# Redesigning a minibinder against a Chitinivorax DUF3467 protein

The target was a DUF3467 domain-containing protein from Chitinivorax, possibly a single domain of it: MEPKSKSNPAGTFETDRRERRYANHLQVGYNHAEFLLDFGQLYEDSTGPLIHTRLVTGPEQLKAMTQLMQRCVEEYEDKYGLIDSPLEH

The starting design was a 71-residue minibinder: HEVRSPPEIIAIVLKERPGGRARLTIYYRQEINGYTYIPQVVRNLRLSSLSPEELAFFRRASEEARRRAAQ

This is the structural model for those sequences.
Amino acid sequence: MEPKSKSNPAGTFETDRRERRYANHLQVGYNHAEFLLDFGQLYEDSTGPLIHTRLVTGPEQLKAMTQLMQRCVEEYEDKYGLIDSPLEH
Amino acid sequence: HEVRSPPEIIAIVLKERPGGRARLTIYYRQEINGYTYIPQVVRNLRLSSLSPEELAFFRRASEEARRRAAQ
């Protein structure tokens, strides 16, 4: 008898595979209720960024994400050396 | 029908690169329809395209922004 390896539609999930997008630019907006995050790419020869991802999140979630990212930057710098800041040469 | 405040420049950063190239970034604060935005205008340019007065201004503004960020 044929096997029961079809525990779920695995082919469906494989066709839903996502590729990562590169982002080197972020625009932020906010009000009392929410934050708006617009990610994009700034090309060397363009006049401005091309936004490809627009997200909305809440203040608590943004704060948690900011803290996580800051911790990751600190661990990265401990392992590999200081990152050149956008506001430094 | 849009409600907006005039934009306010909050930082100017000039990153000079080899070969006389540079990236100019101007950070603004602006309120539009109840949201506070901090947009960035980014220009990639050659330093020779700036007047001497513009170049001196952007260099001084960029040093000021760097100094404030280091505090």

The target site comprised strand residues H25, Q27 to N31, E34, L36 and D38, loop residues L42, E44 and T47, and the tail from D84 to H89. All structures and binding effects here were computed, so experiments might tell a different story. Each candidate added binder mutations to the baseline, the best design up to that point.

## 1. G34D+Y37W

Binder G34 lay in a loop and Y37 in strand 3, with no contacts to assign because the starting design could not be placed reliably on the target. This candidate was predicted to outperform it and became the baseline.

W37 lay across target Q27, V28, G29, L36 and D38, while D34 only grazed target Y30 and N31. Glycine leaves room on a sheet's face, which the broad indole plausibly filled, though neither mutation was tested alone.

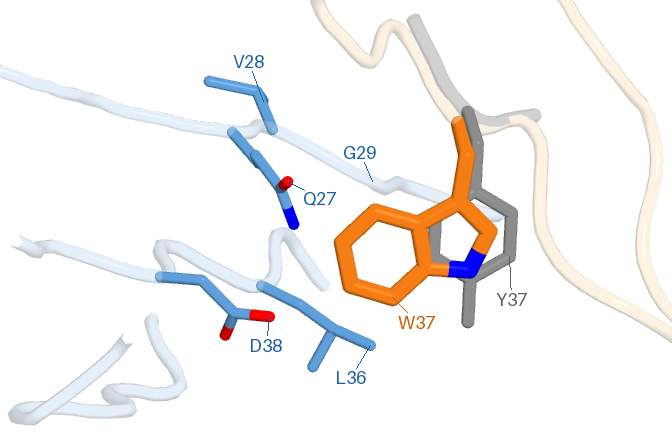
Y37W beside target Q27, V28, G29, L36 and D38, with the old side chain gray, the new one orange and target residues blue. Each close-up shows one of several predicted models, with close polar atoms joined by dashes; the discussion ignores those that don't recur across predictions.

## 2. R17I+A69L

Binder R17 in strand 1 had no lasting contact, and A69 in the helix rested on target L87. The variant was predicted to bind about as tightly as the baseline and was not kept.

I17 found no partner and L69 met the same target leucine, so the added hydrophobic bulk apparently bought nothing.

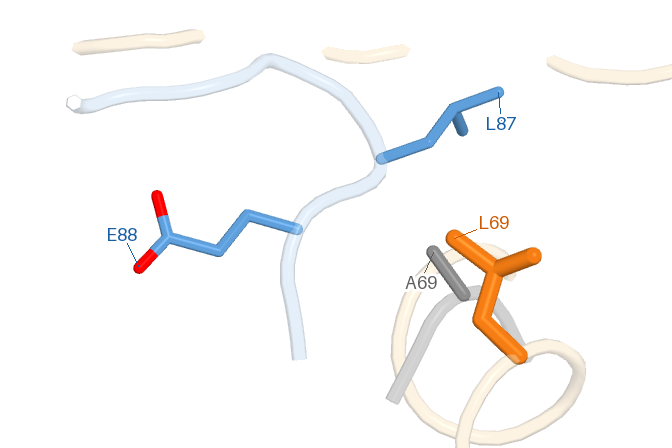
A69L near target L87 and E88.

## 3. V13I+R23K+A69F

Binder V13 in strand 1 touched target P86, A69 touched target L87, and R23 in strand 2 was unengaged. The mutations were computed to be neutral for binding, and the baseline stood.

I13 reached both target P86 and L87, F69 stayed on target L87, and K23 remained free. Again, enlarging position 69 brought no evident benefit.

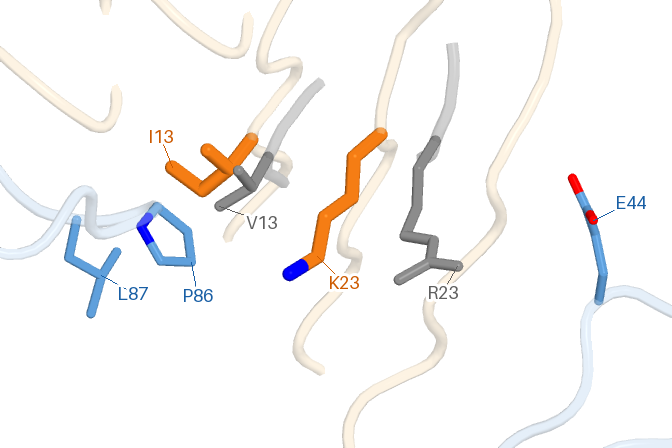
V13I and R23K with target E44, P86 and L87.

## 4. K15R+N44R

Binder K15 in strand 1 brushed target D84, and N44 in strand 3 brushed target E44. This candidate matched the baseline in predicted binding and was set aside.

R15 formed a salt bridge with target E88, and R44 lay against target E44. Exposed ion pairs often barely repay the cost of shedding water, which may explain the tie.

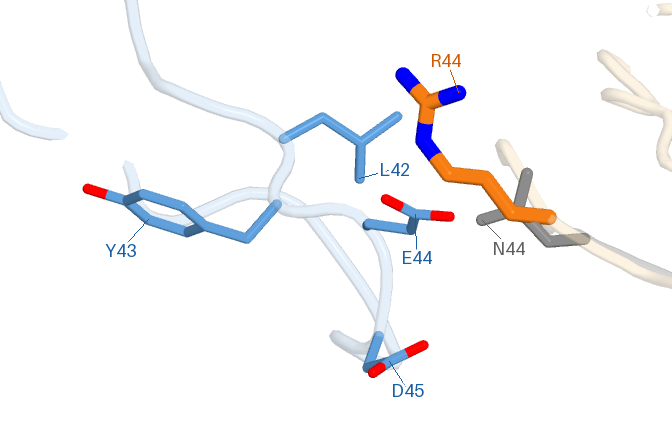
N44R beside target L42, Y43, E44 and D45.

## 5. V13F+P39F+Q40E

Binder V13 rested on target P86, while in strand 3, P39 skimmed target Q27 and Q40 leaned on target H25. The variant was predicted to bind far more tightly, and all three mutations were carried forward.

F13 met target L87, F39 covered target Q27, and E40 added a hydrogen bond to target H25. Binder K15 also settled against target E88. Replacing proline may have regularized the strand while the rings buried more surface, but the credit could not be divided.

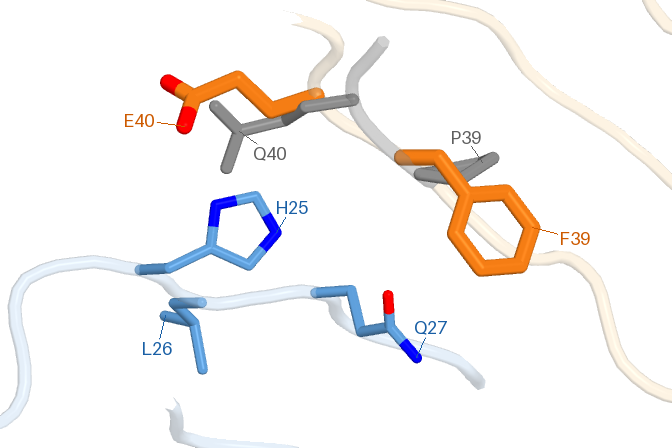
Q40E and P39F with target H25, L26 and Q27.

## 6. E16R+T25A+F39Y

Binder E16 in strand 1 had no regular partner, T25 in strand 2 touched target L87, and F39 covered target Q27. Together the mutations greatly hindered modelled binding and were dropped.

Y39 still met target Q27, but R16 and A25 engaged nothing, and binder E40 lost its hold on target H25. The new hydroxyl next door may have disturbed that contact, though any of the mutations could have contributed.

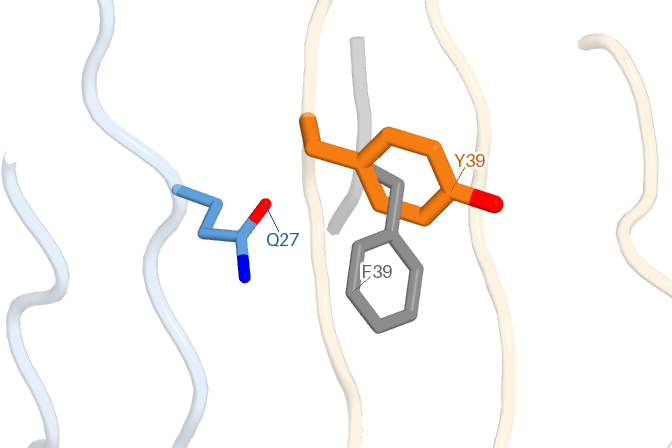
F39Y against target Q27.

## 7. K15R+D34G+N44R+F57Y

Binder K15 now held the target's tail, pairing with D84, hydrogen-bonding to the S85 backbone and lying against P86 and E88. Binder D34 and N44 made glancing contacts, and helix residue F57 made none. This candidate was predicted to underperform the baseline and was discarded.

R15 kept the salt bridge but traded the other contacts for target H89, while G34, R44 and Y57 added little. Binder E40 and V42 came away from target H25 and L42, suggesting a loosened strand 3.

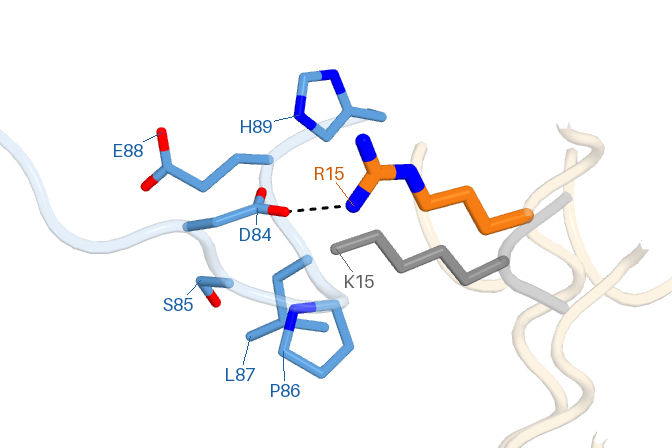
K15R alongside target D84 to H89.

## 8. E16H+E40P

Binder E16 was unengaged, while E40 both touched and hydrogen-bonded to target H25. Predicted binding was about as tight as before, leaving the baseline unchanged.

P40 still sat against target H25, H16 grazed target H89, and binder R17 gained a salt bridge to target E44. Packing at position 40 may matter more than the hydrogen bond, unless the new bridge compensated.

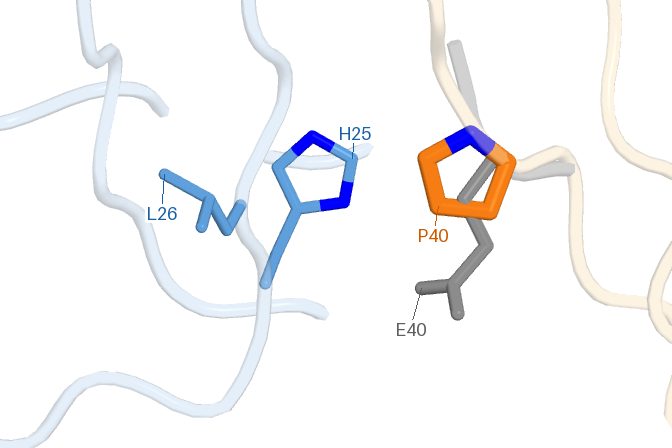
E40P next to target H25 and L26.

## 9. F13I+E16R+Y35F+W37I

Binder F13 touched target L87, and E16 was free. In strand 3, W37 spanned the target's sheet, and Y35 lay on target Y30, N31, E34 and L36, hydrogen-bonding to the glutamate. The combination was computed to hinder binding severely and was rejected.

I37 reached only target Q27, and F35 kept its packing without the hydrogen bond. I13 still met the tail, which R16 brushed. Losing the indole's broad coverage was the likeliest cause, although it was not isolated.

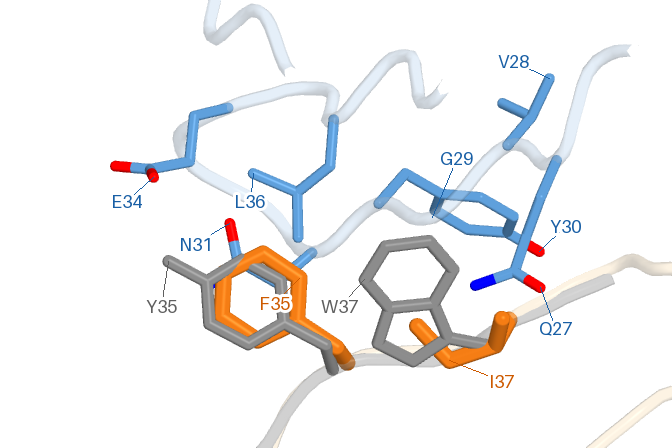
Y35F and W37I with target Q27 to N31, E34 and L36.

## 10. K15L+R23A+Y35R+V42E

Binder K15 gripped the tail, R23 skimmed target P86, Y35 occupied the patch around target E34, and V42 met target L42. This candidate fell far short of the baseline in predicted binding and was not kept.

The binder sat differently. R35 made only a salt bridge to target E34, L15 hardly reached target L87, and A23 and E42 had no stable partners. Lost packing at several points probably outweighed the new ion pair.

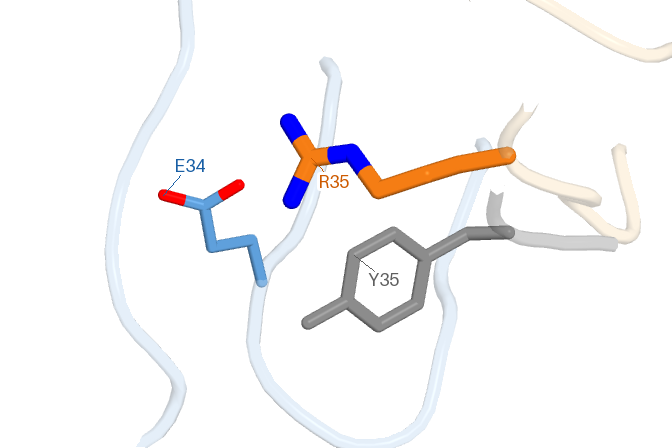
Y35R near target E34, with the old binder superposed on the new pose.

## 11. E16Y+D34M+E40A

Binder E16 was free, D34 grazed target Y30 and N31, and E40 held target H25. The variant was predicted to bind less tightly, so the baseline remained.

Y16 and M34 offered little, A40 scarcely reached target H25, and binder V42 left target L42. Binder R17 and R23 gained salt bridges to target D84, apparently too little to compensate. Alanine, unlike proline, may have been too small to pack at position 40.

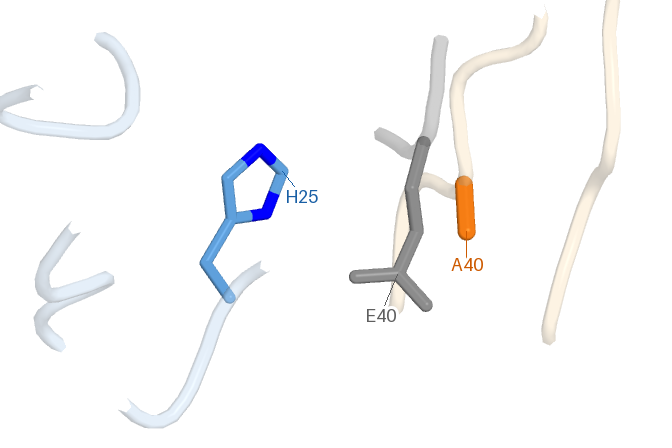
E40A beside target H25.

## 12. T36P+R66E

Binder T36 in strand 3 lay against target Y30, their backbones hydrogen-bonded, and helix residue R66 touched target E88. These mutations sharply hindered predicted binding and were dropped.

No reliable arrangement of the complex emerged, so there were no contacts to read. Proline lacks an amide hydrogen and could have broken the strand pairing, while E66 could have repelled the acidic tail.

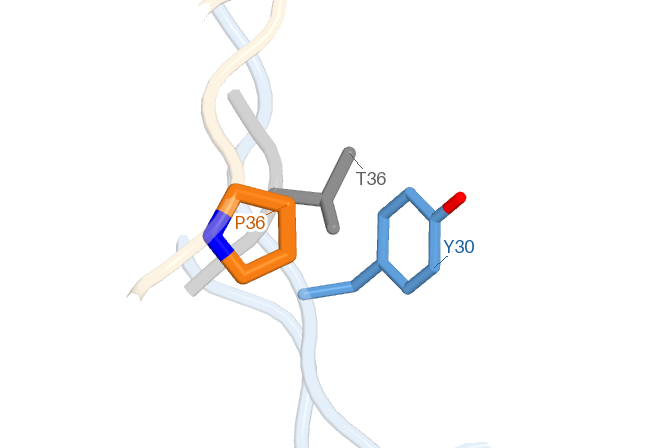
T36P near target Y30, with the variant superposed on the earlier design's pose.

## 13. E16G+R23D+T36G+F39Y

Binder E16 had no partner, R23 brushed target P86, T36 paired with target Y30, and F39 covered target Q27. This candidate was predicted to underperform the baseline by a wide margin and was discarded.

G36 retained the backbone bond but not the packing, Y39 stayed on target Q27, and G16 and D23 were unengaged. Binder E40 and V42 both let go. Two glycines may have weakened the binder's sheet, and F39Y again coincided with losing target H25.

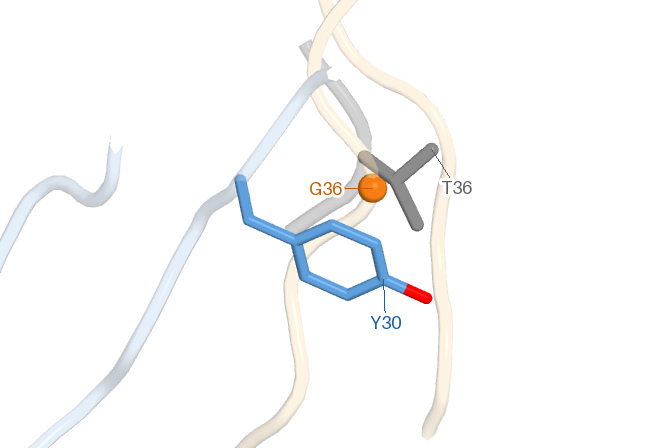
T36G against target Y30.

## 14. Y27R+R66Q

Binder Y27 in strand 2 rested on target L87, and R66 on target E88. The variant was modelled as binding far less tightly and was rejected.

R27 and Q66 merely skimmed the tail, and binder E40 lost target H25. A charged side chain was presumably a poorer seat for leucine than an aromatic ring, though R66Q may have shared the blame.

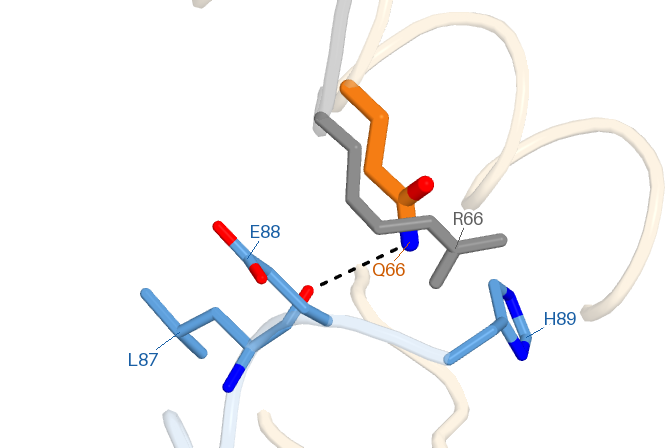
R66Q near target L87, E88 and H89.

## 15. F13W+T25V+N33D+E63A

Binder F13 and T25 both touched target L87, while N33 in a loop and E63 in the helix had no lasting contacts. The set helped predicted binding and became the baseline.

W13 stayed on target L87, whereas V25, D33 and A63 made no stable contact, so the contacts did not explain the gain. A larger ring may have covered the leucine better, or valine and alanine may have suited their strand and helix.

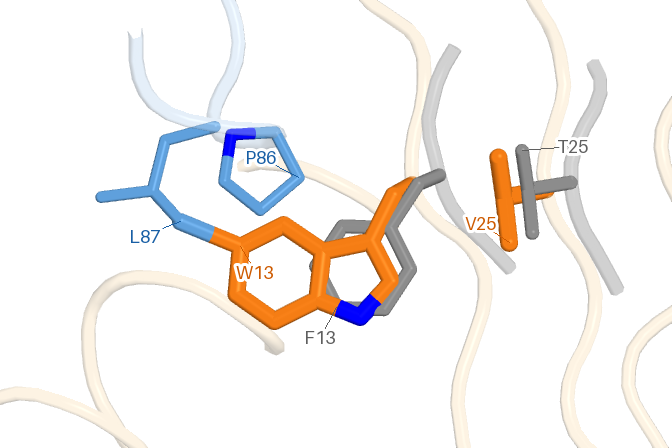
F13W and T25V with target P86 and L87.

## 16. E16R+T36S+F39H

Binder E16 now grazed target H89, T36 paired with target Y30, and F39 covered target Q27. This candidate trailed the baseline badly in computed binding and was set aside.

R16 and S36 preserved their predecessors' contacts, but H39 exchanged packing on target Q27 for a hydrogen bond. That may have been a poor trade, although serine's weaker strand preference or the charge reversal could also have mattered.

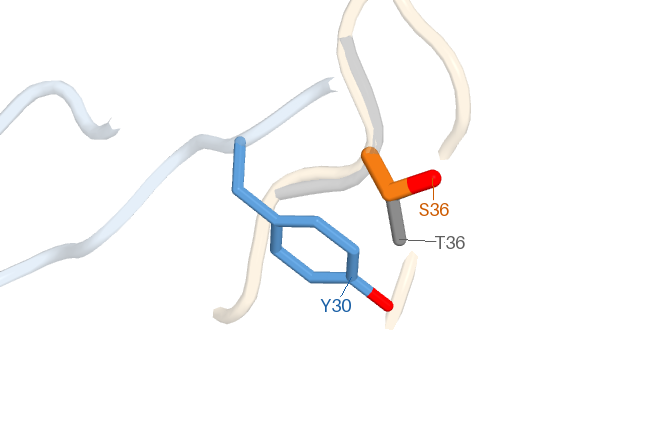
T36S beside target Y30.

## 17. Y35R+R43V

Binder Y35 lay on target Y30, N31, E34 and L36, and R43 in strand 3 brushed target T47. The variant was predicted to bind much less tightly, and the baseline stood.

As in candidate 10, the binder shifted and R35 kept only a salt bridge to target E34. V43 lightly touched target H25 and L42. The repetition suggested that this patch needed a ring more than a complementary charge.

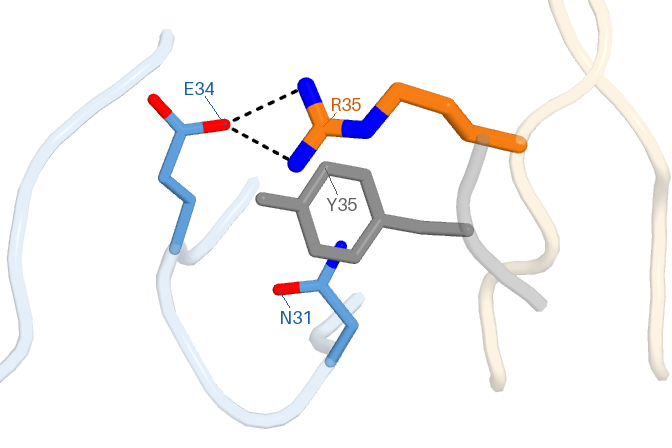
Y35R near target N31 and E34, with the old binder superposed on the new pose.

## 18. E16L+V42L

Binder E16 skimmed target H89, and V42 met target L42. The pair was predicted to hinder binding and was not adopted.

Binder L42 still touched target L42, but L16 found no partner and E40 no longer packed against target H25. The longer leucine at position 42 may have nudged strand 3 out of place.

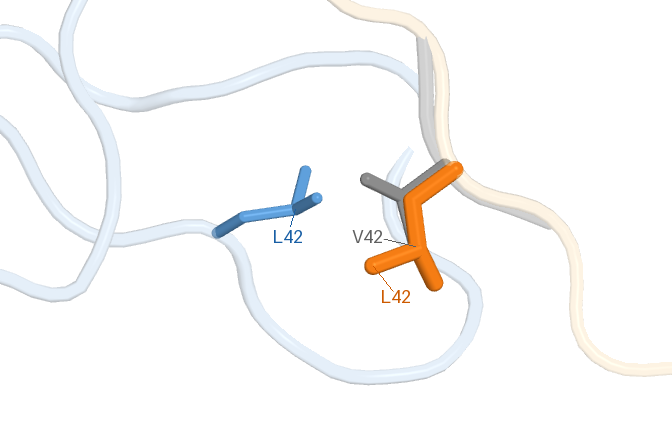
V42L against target L42.

## The final design and what the predictions favor

Candidate 15 was the best overall, with predicted binding far better than the start. It carried V13W+T25V+N33D+G34D+Y37W+P39F+Q40E+E63A.

Its sequence was: HEVRSPPEIIAIWLKERPGGRARLVIYYRQEIDDYTWIFEVVRNLRLSSLSPEELAFFRRASAEARRRAAQ

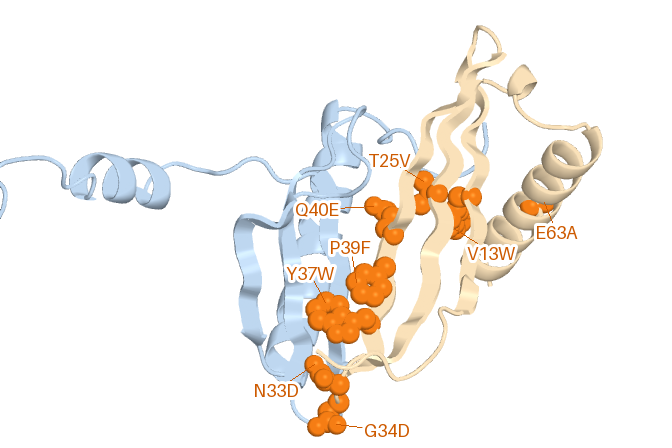
The final complex, with the target pale blue, the binder pale orange and side chains that differ from the start as orange spheres.

The predictions favor a binder that extends the target's sheet, pairing the backbones of binder T36 and I38 with target Y30 and V28. Along that strand they favor aromatics: tyrosine at 35 reaching target E34, tryptophan at 37 over target G29, and phenylalanine at 39 on target Q27. Position 40 appears to need enough side chain to pack against target H25, and position 42 a compact hydrophobe such as valine. For the tail, they favor lysine at 15 by target D84 and aromatics at 13 and 27 toward target L87.

Because mutations always came in groups, individual warnings remain inferences. Still, the predictions argue against arginine at 27 or 35, proline, glycine or serine at 36, a smaller residue at 37, and tyrosine or histidine at 39. Above all, they disfavor giving up broad packing to gain a salt bridge.